Target, a replication-associated protein from Rotaria: MEEIRKILPYEFMQRSDKLLQIFQLCQQTIPRTTTTHTDAVVSAWLRDYFRHPKRPKCLVIIGPTSTGKTSFPLSLPGRVCYFKGRLCLNTWSDDARYLVFDDIPWDEFENRNFPSKKDLLSANGAVAVTDKYQPTVTINVIMPSIVLLNPGDEGSLTAIPVTEQEQRQAKYWTKRAVVY

Starting design, a 70-residue minibinder: SEEEEREKVIRLAEEAFRLFEDEMSERDKEEVEEILRYLRKPGISLFAFIFSIYLFFSILFKVVEELKRR

Backbone model:
Amino acid sequence: MEEIRKILPYEFMQRSDKLLQIFQLCQQTIPRTTTTHTDAVVSAWLRDYFRHPKRPKCLVIIGPTSTGKTSFPLSLPGRVCYFKGRLCLNTWSDDARYLVFDDIPWDEFENRNFPSKKDLLSANGAVAVTDKYQPTVTINVIMPSIVLLNPGDEGSLTAIPVTEQEQRQAKYWTKRAVVY
Amino acid sequence: SEEEEREKVIRLAEEAFRLFEDEMSERDKEEVEEILRYLRKPGISLFAFIFSIYLFFSILFKVVEELKRR
């Protein structure tokens, strides 16, 4: 069993105040070339959907491949399942901490052999999948996911919805995706 | 310089870790230590650095919230 030391209430308050001061100093020191609304969006997603017990939302990162957008998601703690271009069941693990989908245009998941995007990116639990030369299996998708999009691959994610069906889809992803 | 700014932020993060190190679970300590090692790797983008710093502090603030509930 892990031993957890009790901390006195006054000592706890002093340490909590110091932690906040240190965090503020880090924010002031970090170069501000991209610090605006974007930093707040990513920070909120980490707090609320990567570390939080409630049903996670998908994080969508849009940017050119040369910006390092791939290295960031692969650096997060925990086991990652990384998919580039298409589904590969050999890389799947129910123990994965998070999923990364790279080089898959937003509206092409089904064309790339993935199951329902809603089931996959919304952490809806059991999903049936078939991969080439393998029987259909059930995977348990309950972890957060990150989608990496090149500019131009946003498709319906950023399009103005016109039909009732498009409006329902847009409303769904407004609730289930955080776009960065 | 950016290298000096990153080193300062890393030292501040290490100071923050020491504030609650003894009250953290082994799992949370392992996650924080992994992030600290990542922050010192050469060639990581500024975006990856900033995001990792926010992840680091999100873990520490979670520890603080857990301690409040006892």
């Amino acid at each position: 069993m892990e031993e957890i030391r009790k901390i006195l209430p006054y000592e706890f308050m002093q340490r909590s105040d110091k932690l906040l001061q240190i965090f503020q100093l880090c924010q002031q020191t970090i170069p501000r070339t991209t610090t605006t609304h974007t930093d707040a969006v990513v920070s909120a997603w980490l707090r609320d959907y990567f570390r939080h017990p409630k049903r996670p939302k998908c994080l969508v990162i849009i940017g050119p491949t040369s910006t390092g957008k791939t290295s960031f998601p692969l650096s997060l703690p925990g086991r990652v399942c990384y998919f580039k271009g298409r589904l590969c069941l050999n890389t799947w693990s129910d123990d994965a901490r998070y999923l990364v989908f790279d080089d898959i245009p937003w509206d092409e998941f089904e064309n790339r052999n993935f199951p329902s995007k809603k089931d996959l990116l919304s952490a809806n639990g059991a999903v049936a999948v078939t991969d080439k030369y393998q029987p259909t299996v059930t995977i348990n998708v309950i972890m957060p996911s990150i989608v990496l999009l090149n500019p131009g691959d946003e498709g319906s994610l950023t399009a103005i919805p016109v039909t009732e069906q498009e409006q329902r889809q847009a409303k769904y992803w407004t609730k289930r995706a955080v776009v960065y | 310089s950016e290298e000096e700014e990153r080193e300062k932020v890393i030292r501040l993060a290490e100071e923050a870790f020491r504030l609650f190190e003894d009250e953290m679970s082994e799992r949370d300590k392992e996650e924080v230590e992994e992030i600290l090692r990542y922050l010192r790797k050469p060639g990581i983008s500024l975006f990856a650095f900033i995001f990792s710093i926010y992840l680091f502090f999100s873990i520490l603030f979670k520890v603080v919230e857990e301690l409040k509930r006892r």

The site is largely helical and hydrophobic. The binder's first helix lies along target L19, I22, C26 and T29, its second reaches S75 and P77, and its third covers F12, F23, V42, L46 and F72. All structures and binding effects here are computed predictions, with no experimental measurement behind them.

Edits name binder positions. Each mutant is made from, and compared with, the parent: the best design so far.

## Mutant 1

Q: What does E5L+F57L do?

A: The modelled interface deteriorates sharply, and no reliable binding pose emerges. In the parent, binder E5 touches target T29 and P31, while binder F57 rests against target L19, I22, F23 and C26. Leucine may underfill that hydrophobic patch, though either edit could be responsible.

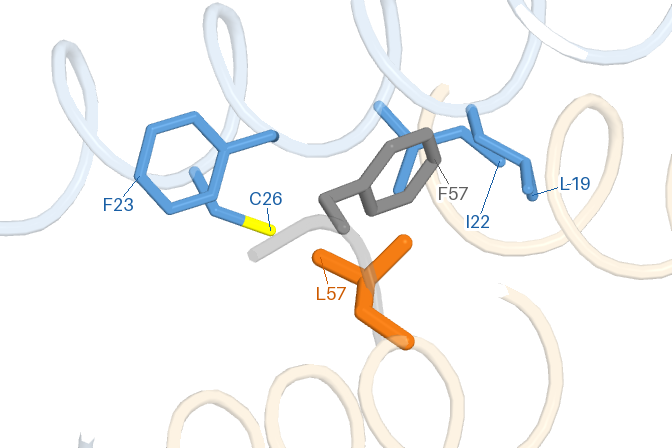
F57L beside target L19, I22, F23 and C26, with the old side chain gray, the new one orange and target residues blue. Here and below, any dashes link polar atoms that lie close in one sampled model; the text counts only contacts that most of the models share.

## Mutant 2

Q: How does E26S+L60Y fare?

A: It is predicted to be strongly deleterious, with no dependable pose. Binder E26 has no stable target contact, whereas L60 meets target L19. A bulky, hydroxyl-bearing tyrosine might fit poorly there.

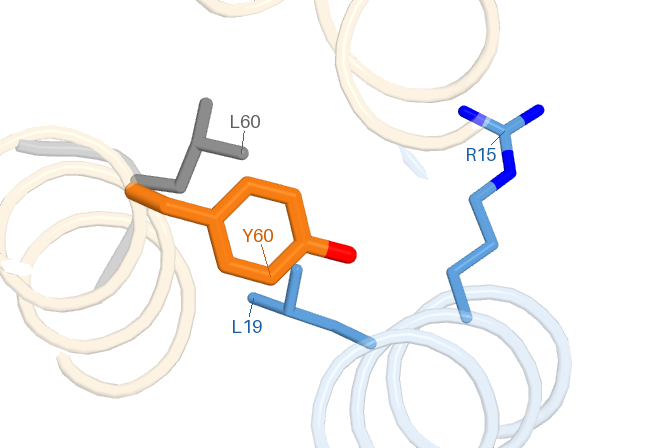
L60Y, overlaid on the parent's pose, near target R15 and L19.

## Mutant 3

Q: What comes of E15Y+Y54T+F61H?

A: The modelled interface deteriorates badly, leaving the binder's placement uncertain. The edits remove E15's salt bridge to target K18, shrink Y54 against target F23 and S43, and make F61 more polar against target L19 and F23. Their effects cannot be separated.

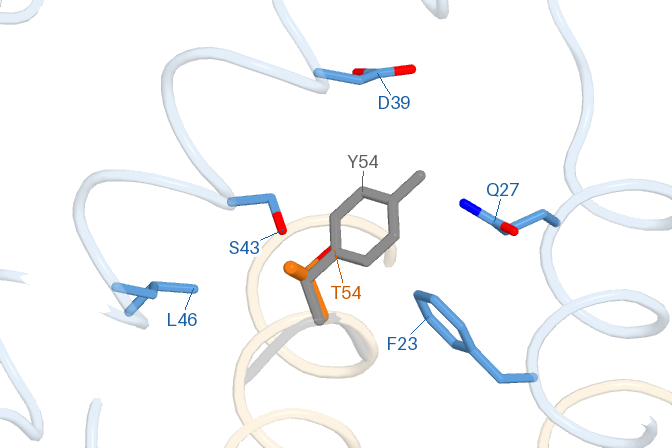
Y54T, overlaid on the parent's pose, near target F23, S43 and L46.

## Mutant 4

Q: What about L12V+I50L?

A: The pair is predicted to be highly deleterious and yields no trustworthy pose. Binder L12 nestles against target I22, L25 and C26, and I50 against target I30. Valine is shorter and suits helices less well, so shape may matter even when hydrophobicity is preserved.

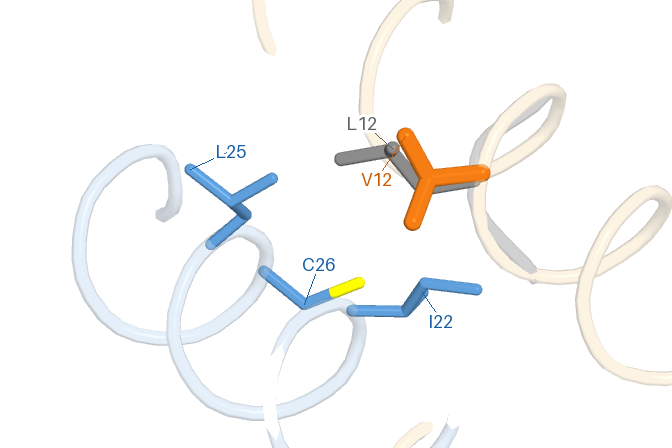
L12V, overlaid on the parent's pose, beside target I22, L25 and C26.

## Mutant 5

Q: What happens with A16V+L46I+F51L?

A: Again the modelled interface deteriorates steeply, without a settled pose. Binder A16 sits against target I22, where valine could be crowded. Binder F51 spans target V42, W45, L46, F72 and L76, which leucine may cover less well. The binder's own L46 has no consistent contact.

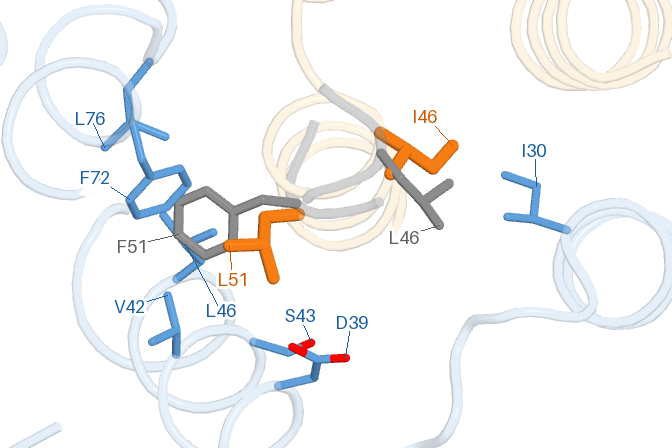
F51L and L46I with target I30, V42, L46, F72 and L76.

## Mutant 6

Q: How does L19F+I59E compare?

A: It is predicted to be severely deleterious, and no convincing pose is found. Binder L19 lies against target K18 and L19, its backbone hydrogen bonding to target R15. A ring could disturb that fit, but I59E, though lacking a regular target contact in the parent, also puts charge into a hydrophobic stretch of helix.

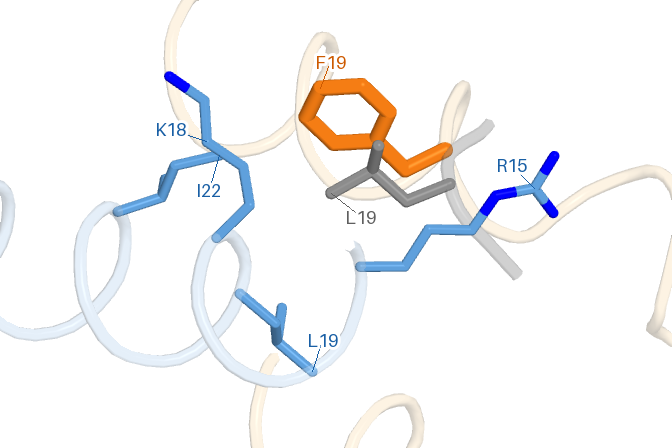
L19F among target R15, K18, L19 and I22.

## Mutant 7

Q: What does E23D+S25I change?

A: The modelled interface holds level. Binder E23 forms salt bridges with target R5 and R15, and the shorter aspartate keeps only the latter, suggesting that the R5 pairing is dispensable. Binder position 25 makes no lasting contact either way.

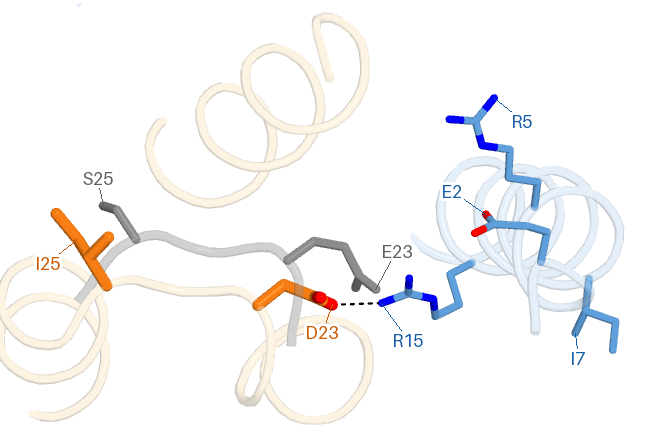
E23D and S25I near target R5, I7 and R15.

## Mutant 8

Q: What is the effect of E31D+Y38K?

A: The modelled interface improves greatly, and this mutant becomes the parent. Binder D31 keeps the glutamate's contact with target P77 and adds salt bridges to target R51 and R97. Binder K38 touches target S75, as tyrosine did, but also hydrogen bonds to the backbone of target L76. Binder E34 gains a hydrogen bond to target G78's backbone.

Lysine's flexible, amine-tipped chain suits exposed backbone carbonyls, and aspartate complements arginines. Together they plausibly anchor the second helix.

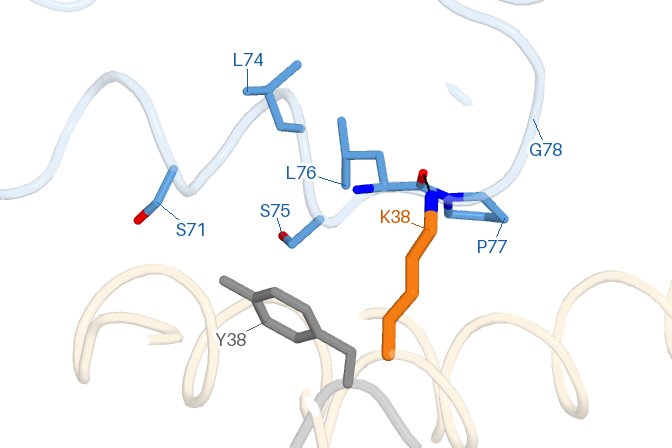
Y38K alongside target L74, S75, L76, P77 and G78.

## Mutant 9

Q: Where does E5Q+I50R lead?

A: It is predicted to be beneficial, and both edits carry forward. Binder R50 retains isoleucine's contact with target I30, reaches T33, hydrogen bonds to the P31 backbone and forms a salt bridge with D39. Arginine's long stem can cover a hydrophobic residue while its tip finds polar partners. Binder Q5 touches target P31 as well as T29, so it may contribute too.

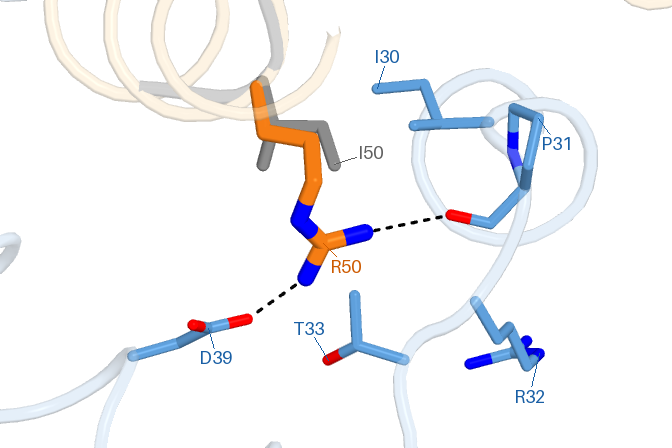
I50R with target I30, P31, T33 and D39.

## Mutant 10

Q: How does F51M+Y54F+K62D perform?

A: The modelled interface improves, making this the new parent. Binder K62 sat near the like-charged target R51; D62 forms a salt bridge with it, while binder D31 loses its own. Binder M51 keeps phenylalanine's contacts with target D39, V42, L46 and F72, and F54 adds target R47 to S43. Relieving the repulsion is an appealing explanation, but no edit is tested alone.

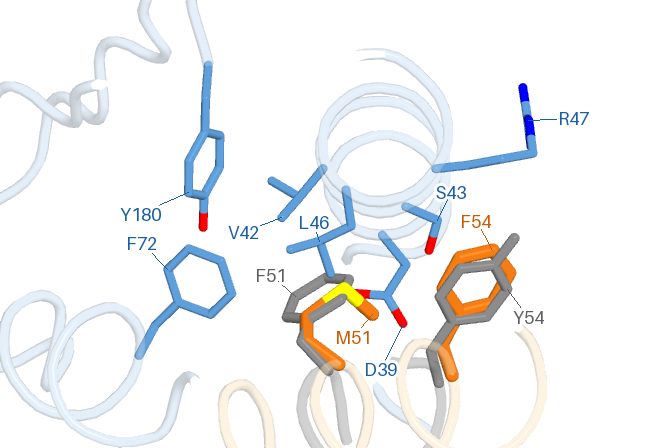
F51M and Y54F against target D39, V42, S43, L46, R47 and F72.

## Mutant 11

Q: What follows from L46S+F47G?

A: The modelled interface deteriorates heavily. Binder position 46 lets go of target P31, and position 47 loses target T38, V42 and F72. Glycine strips away the whole aromatic side chain and may also loosen the start of the third helix.

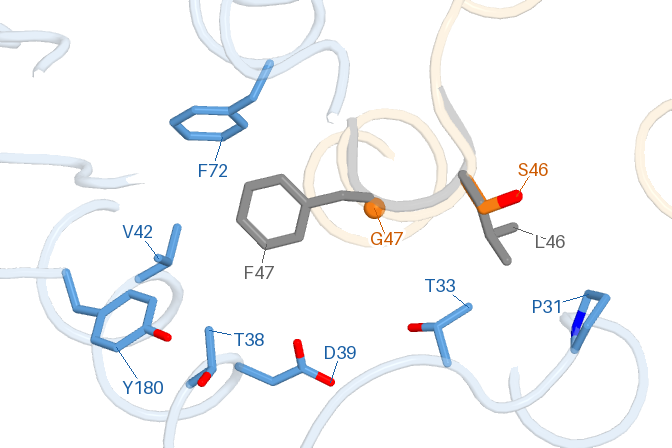
F47G and L46S near target P31, T38, V42 and F72.

## Mutant 12

Q: What do we get from L55F+L67F?

A: The pair is predicted to be neutral, so the parent stays. Binder F55 adds target L46 and R51 to leucine's F50 and P77, and position 67 still meets target F12. However, binder M51 loses target L46, so the extra bulk may simply redistribute contacts.

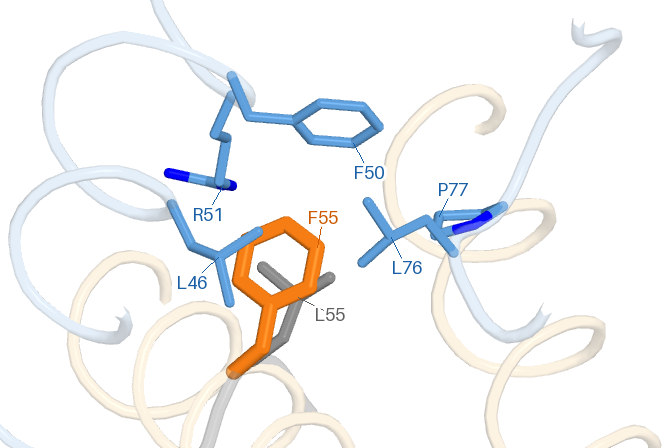
L55F among target L46, F50, R51 and P77.

## Mutant 13

Q: How does K8E+E15Q turn out?

A: The modelled interface is essentially unchanged. Binder position 8 touches target T29 with either charge. Binder Q15 gives up the salt bridge to target K18 and only grazes I22. That bridge appears expendable, which points toward Y54T, F61H or the new tyrosine's bulk in mutant 3.

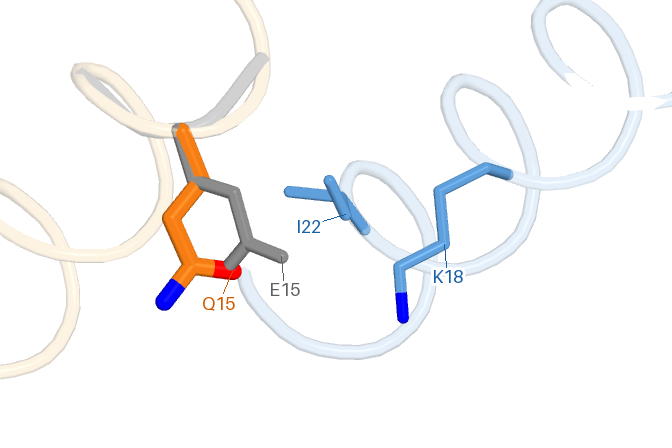
E15Q beside target K18 and I22.

## Mutant 14

Q: What does G43E+L46S+R70Q do?

A: It is predicted to be neutral. Binder positions 43 and 70 only brush target S71 and R5, respectively, before and after. L46S again drops the contact with target P31, this time without apparent cost, making F47G the likely cause of mutant 11's decline.

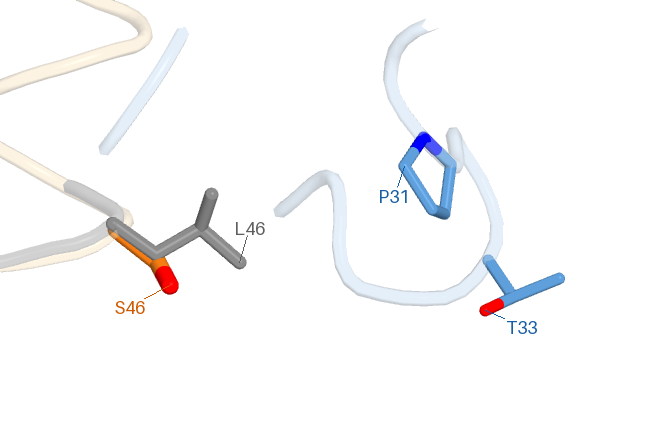
L46S near target P31 and T33.

## Mutant 15

Q: What results from E23L+S45N?

A: The modelled interface neither improves nor deteriorates appreciably. Binder L23 still touches target I7 but cannot pair with R15, which binder D22 takes over. Binder N45 keeps its backbone hydrogen bond to target S71 and adds one to target T67's backbone. Gains and losses may cancel.

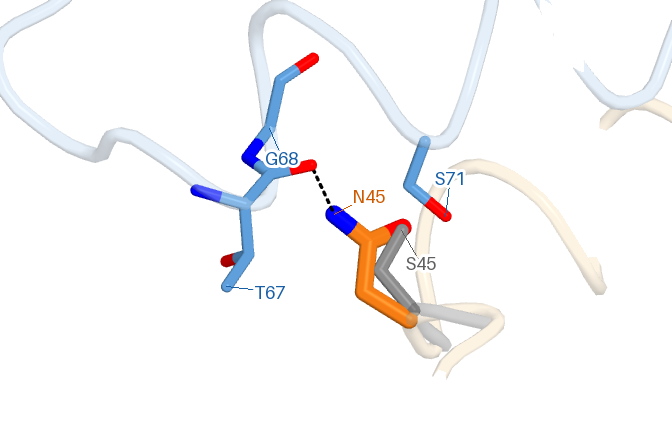
S45N with target T67, G68 and S71.

## Mutant 16

Q: And F54Y+V64L?

A: The predicted effect is neutral. Restoring tyrosine at binder position 54 keeps target S43 but loses R47. Binder L64 reaches beyond target F12 to S16 and L19, while binder L67 loses F12. Unless the edits offset each other, either ring serves at 54, suggesting that mutant 10 owes more to its other edits.

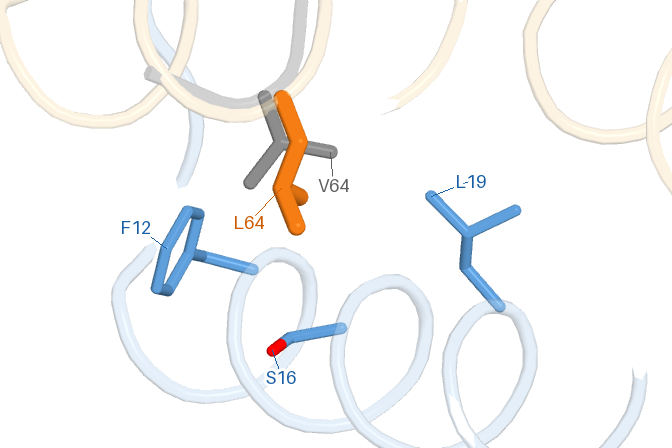
V64L against target F12, S16 and L19.

## Mutant 17

Q: How does F47Y+F57E fare?

A: The modelled interface deteriorates. Binder Y47 preserves the contacts with target T38, V42 and F72, but E57 retains only target F23, losing L19, I22 and C26. A carboxylate in this hydrophobic patch is the likelier problem, since it gives up water without gaining a charged partner.

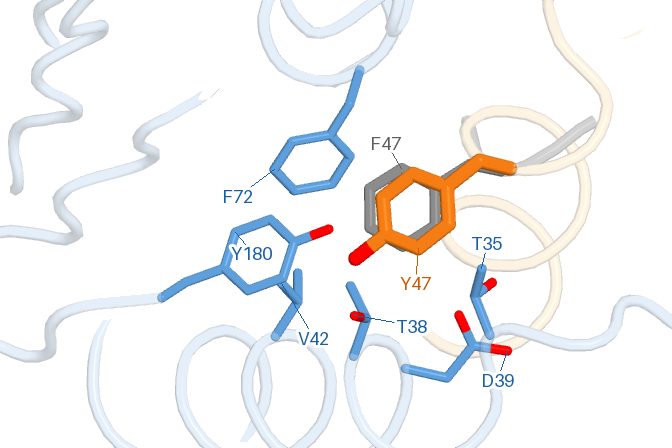
F47Y beside target T38, V42 and F72.

## Mutant 18

Q: What happens with V9M+R27D?

A: It is predicted to be neutral. Binder M9 touches the same target residues as valine: C26, T29 and I30. R27D removes a positive charge near target R97 but forms no stable contact. Meanwhile binder E2 and L46 lose target P31, and K8 loses T29, perhaps offsetting any relief.

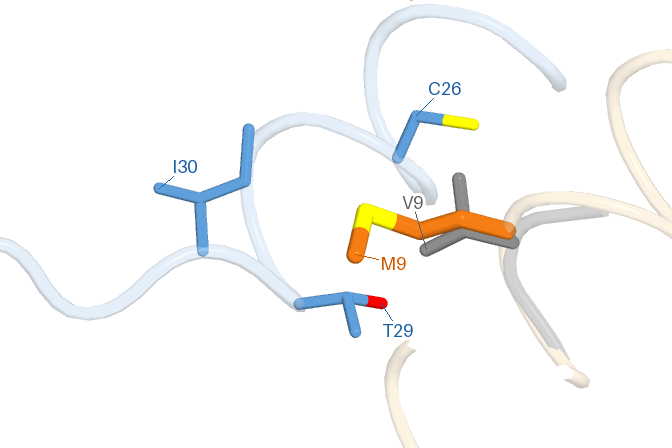
V9M against target C26, T29 and I30.

## The overall best

Mutant 10, carrying E5Q+E31D+Y38K+I50R+F51M+Y54F+K62D, has a confidently modelled interface and is predicted to be a large improvement on the start.

Final sequence: SEEEQREKVIRLAEEAFRLFEDEMSERDKEDVEEILRKLRKPGISLFAFRMSIFLFFSILFDVVEELKRR

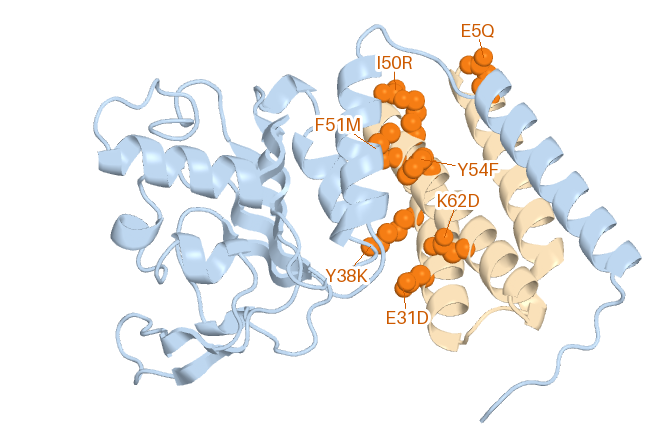
The whole final complex, with the target pale blue, the binder pale orange and side chains that differ from the start as orange spheres.

## What this target wants

The predictions favor a hydrophobic core bordered by well-placed polar groups, although combined edits leave individual roles inferred. In the binder's core, they favor a ring at 47 against target V42 and F72, methionine at 51, a ring at 54, and phenylalanines at 57 and 61 over target L19 and F23. Binder L12, A16, L19 and L60 are best retained, as each is changed only in mutants that fare very poorly.

Around that core, the favored binder residues are lysine at 38 for the target backbone near L76, arginine at 50 for target I30 and D39, and aspartates at 31 and 62 on the side facing target R51 and R97. Binder positions 8, 9, 23, 46, 55, 64 and 67 tolerate the substitutions tried.

The models argue against shrinking core side chains, putting charge at binder 57 or keeping a positive residue at 62 beside target R51. Extra bulk or an extra hydrogen bond does not by itself bring a predicted gain.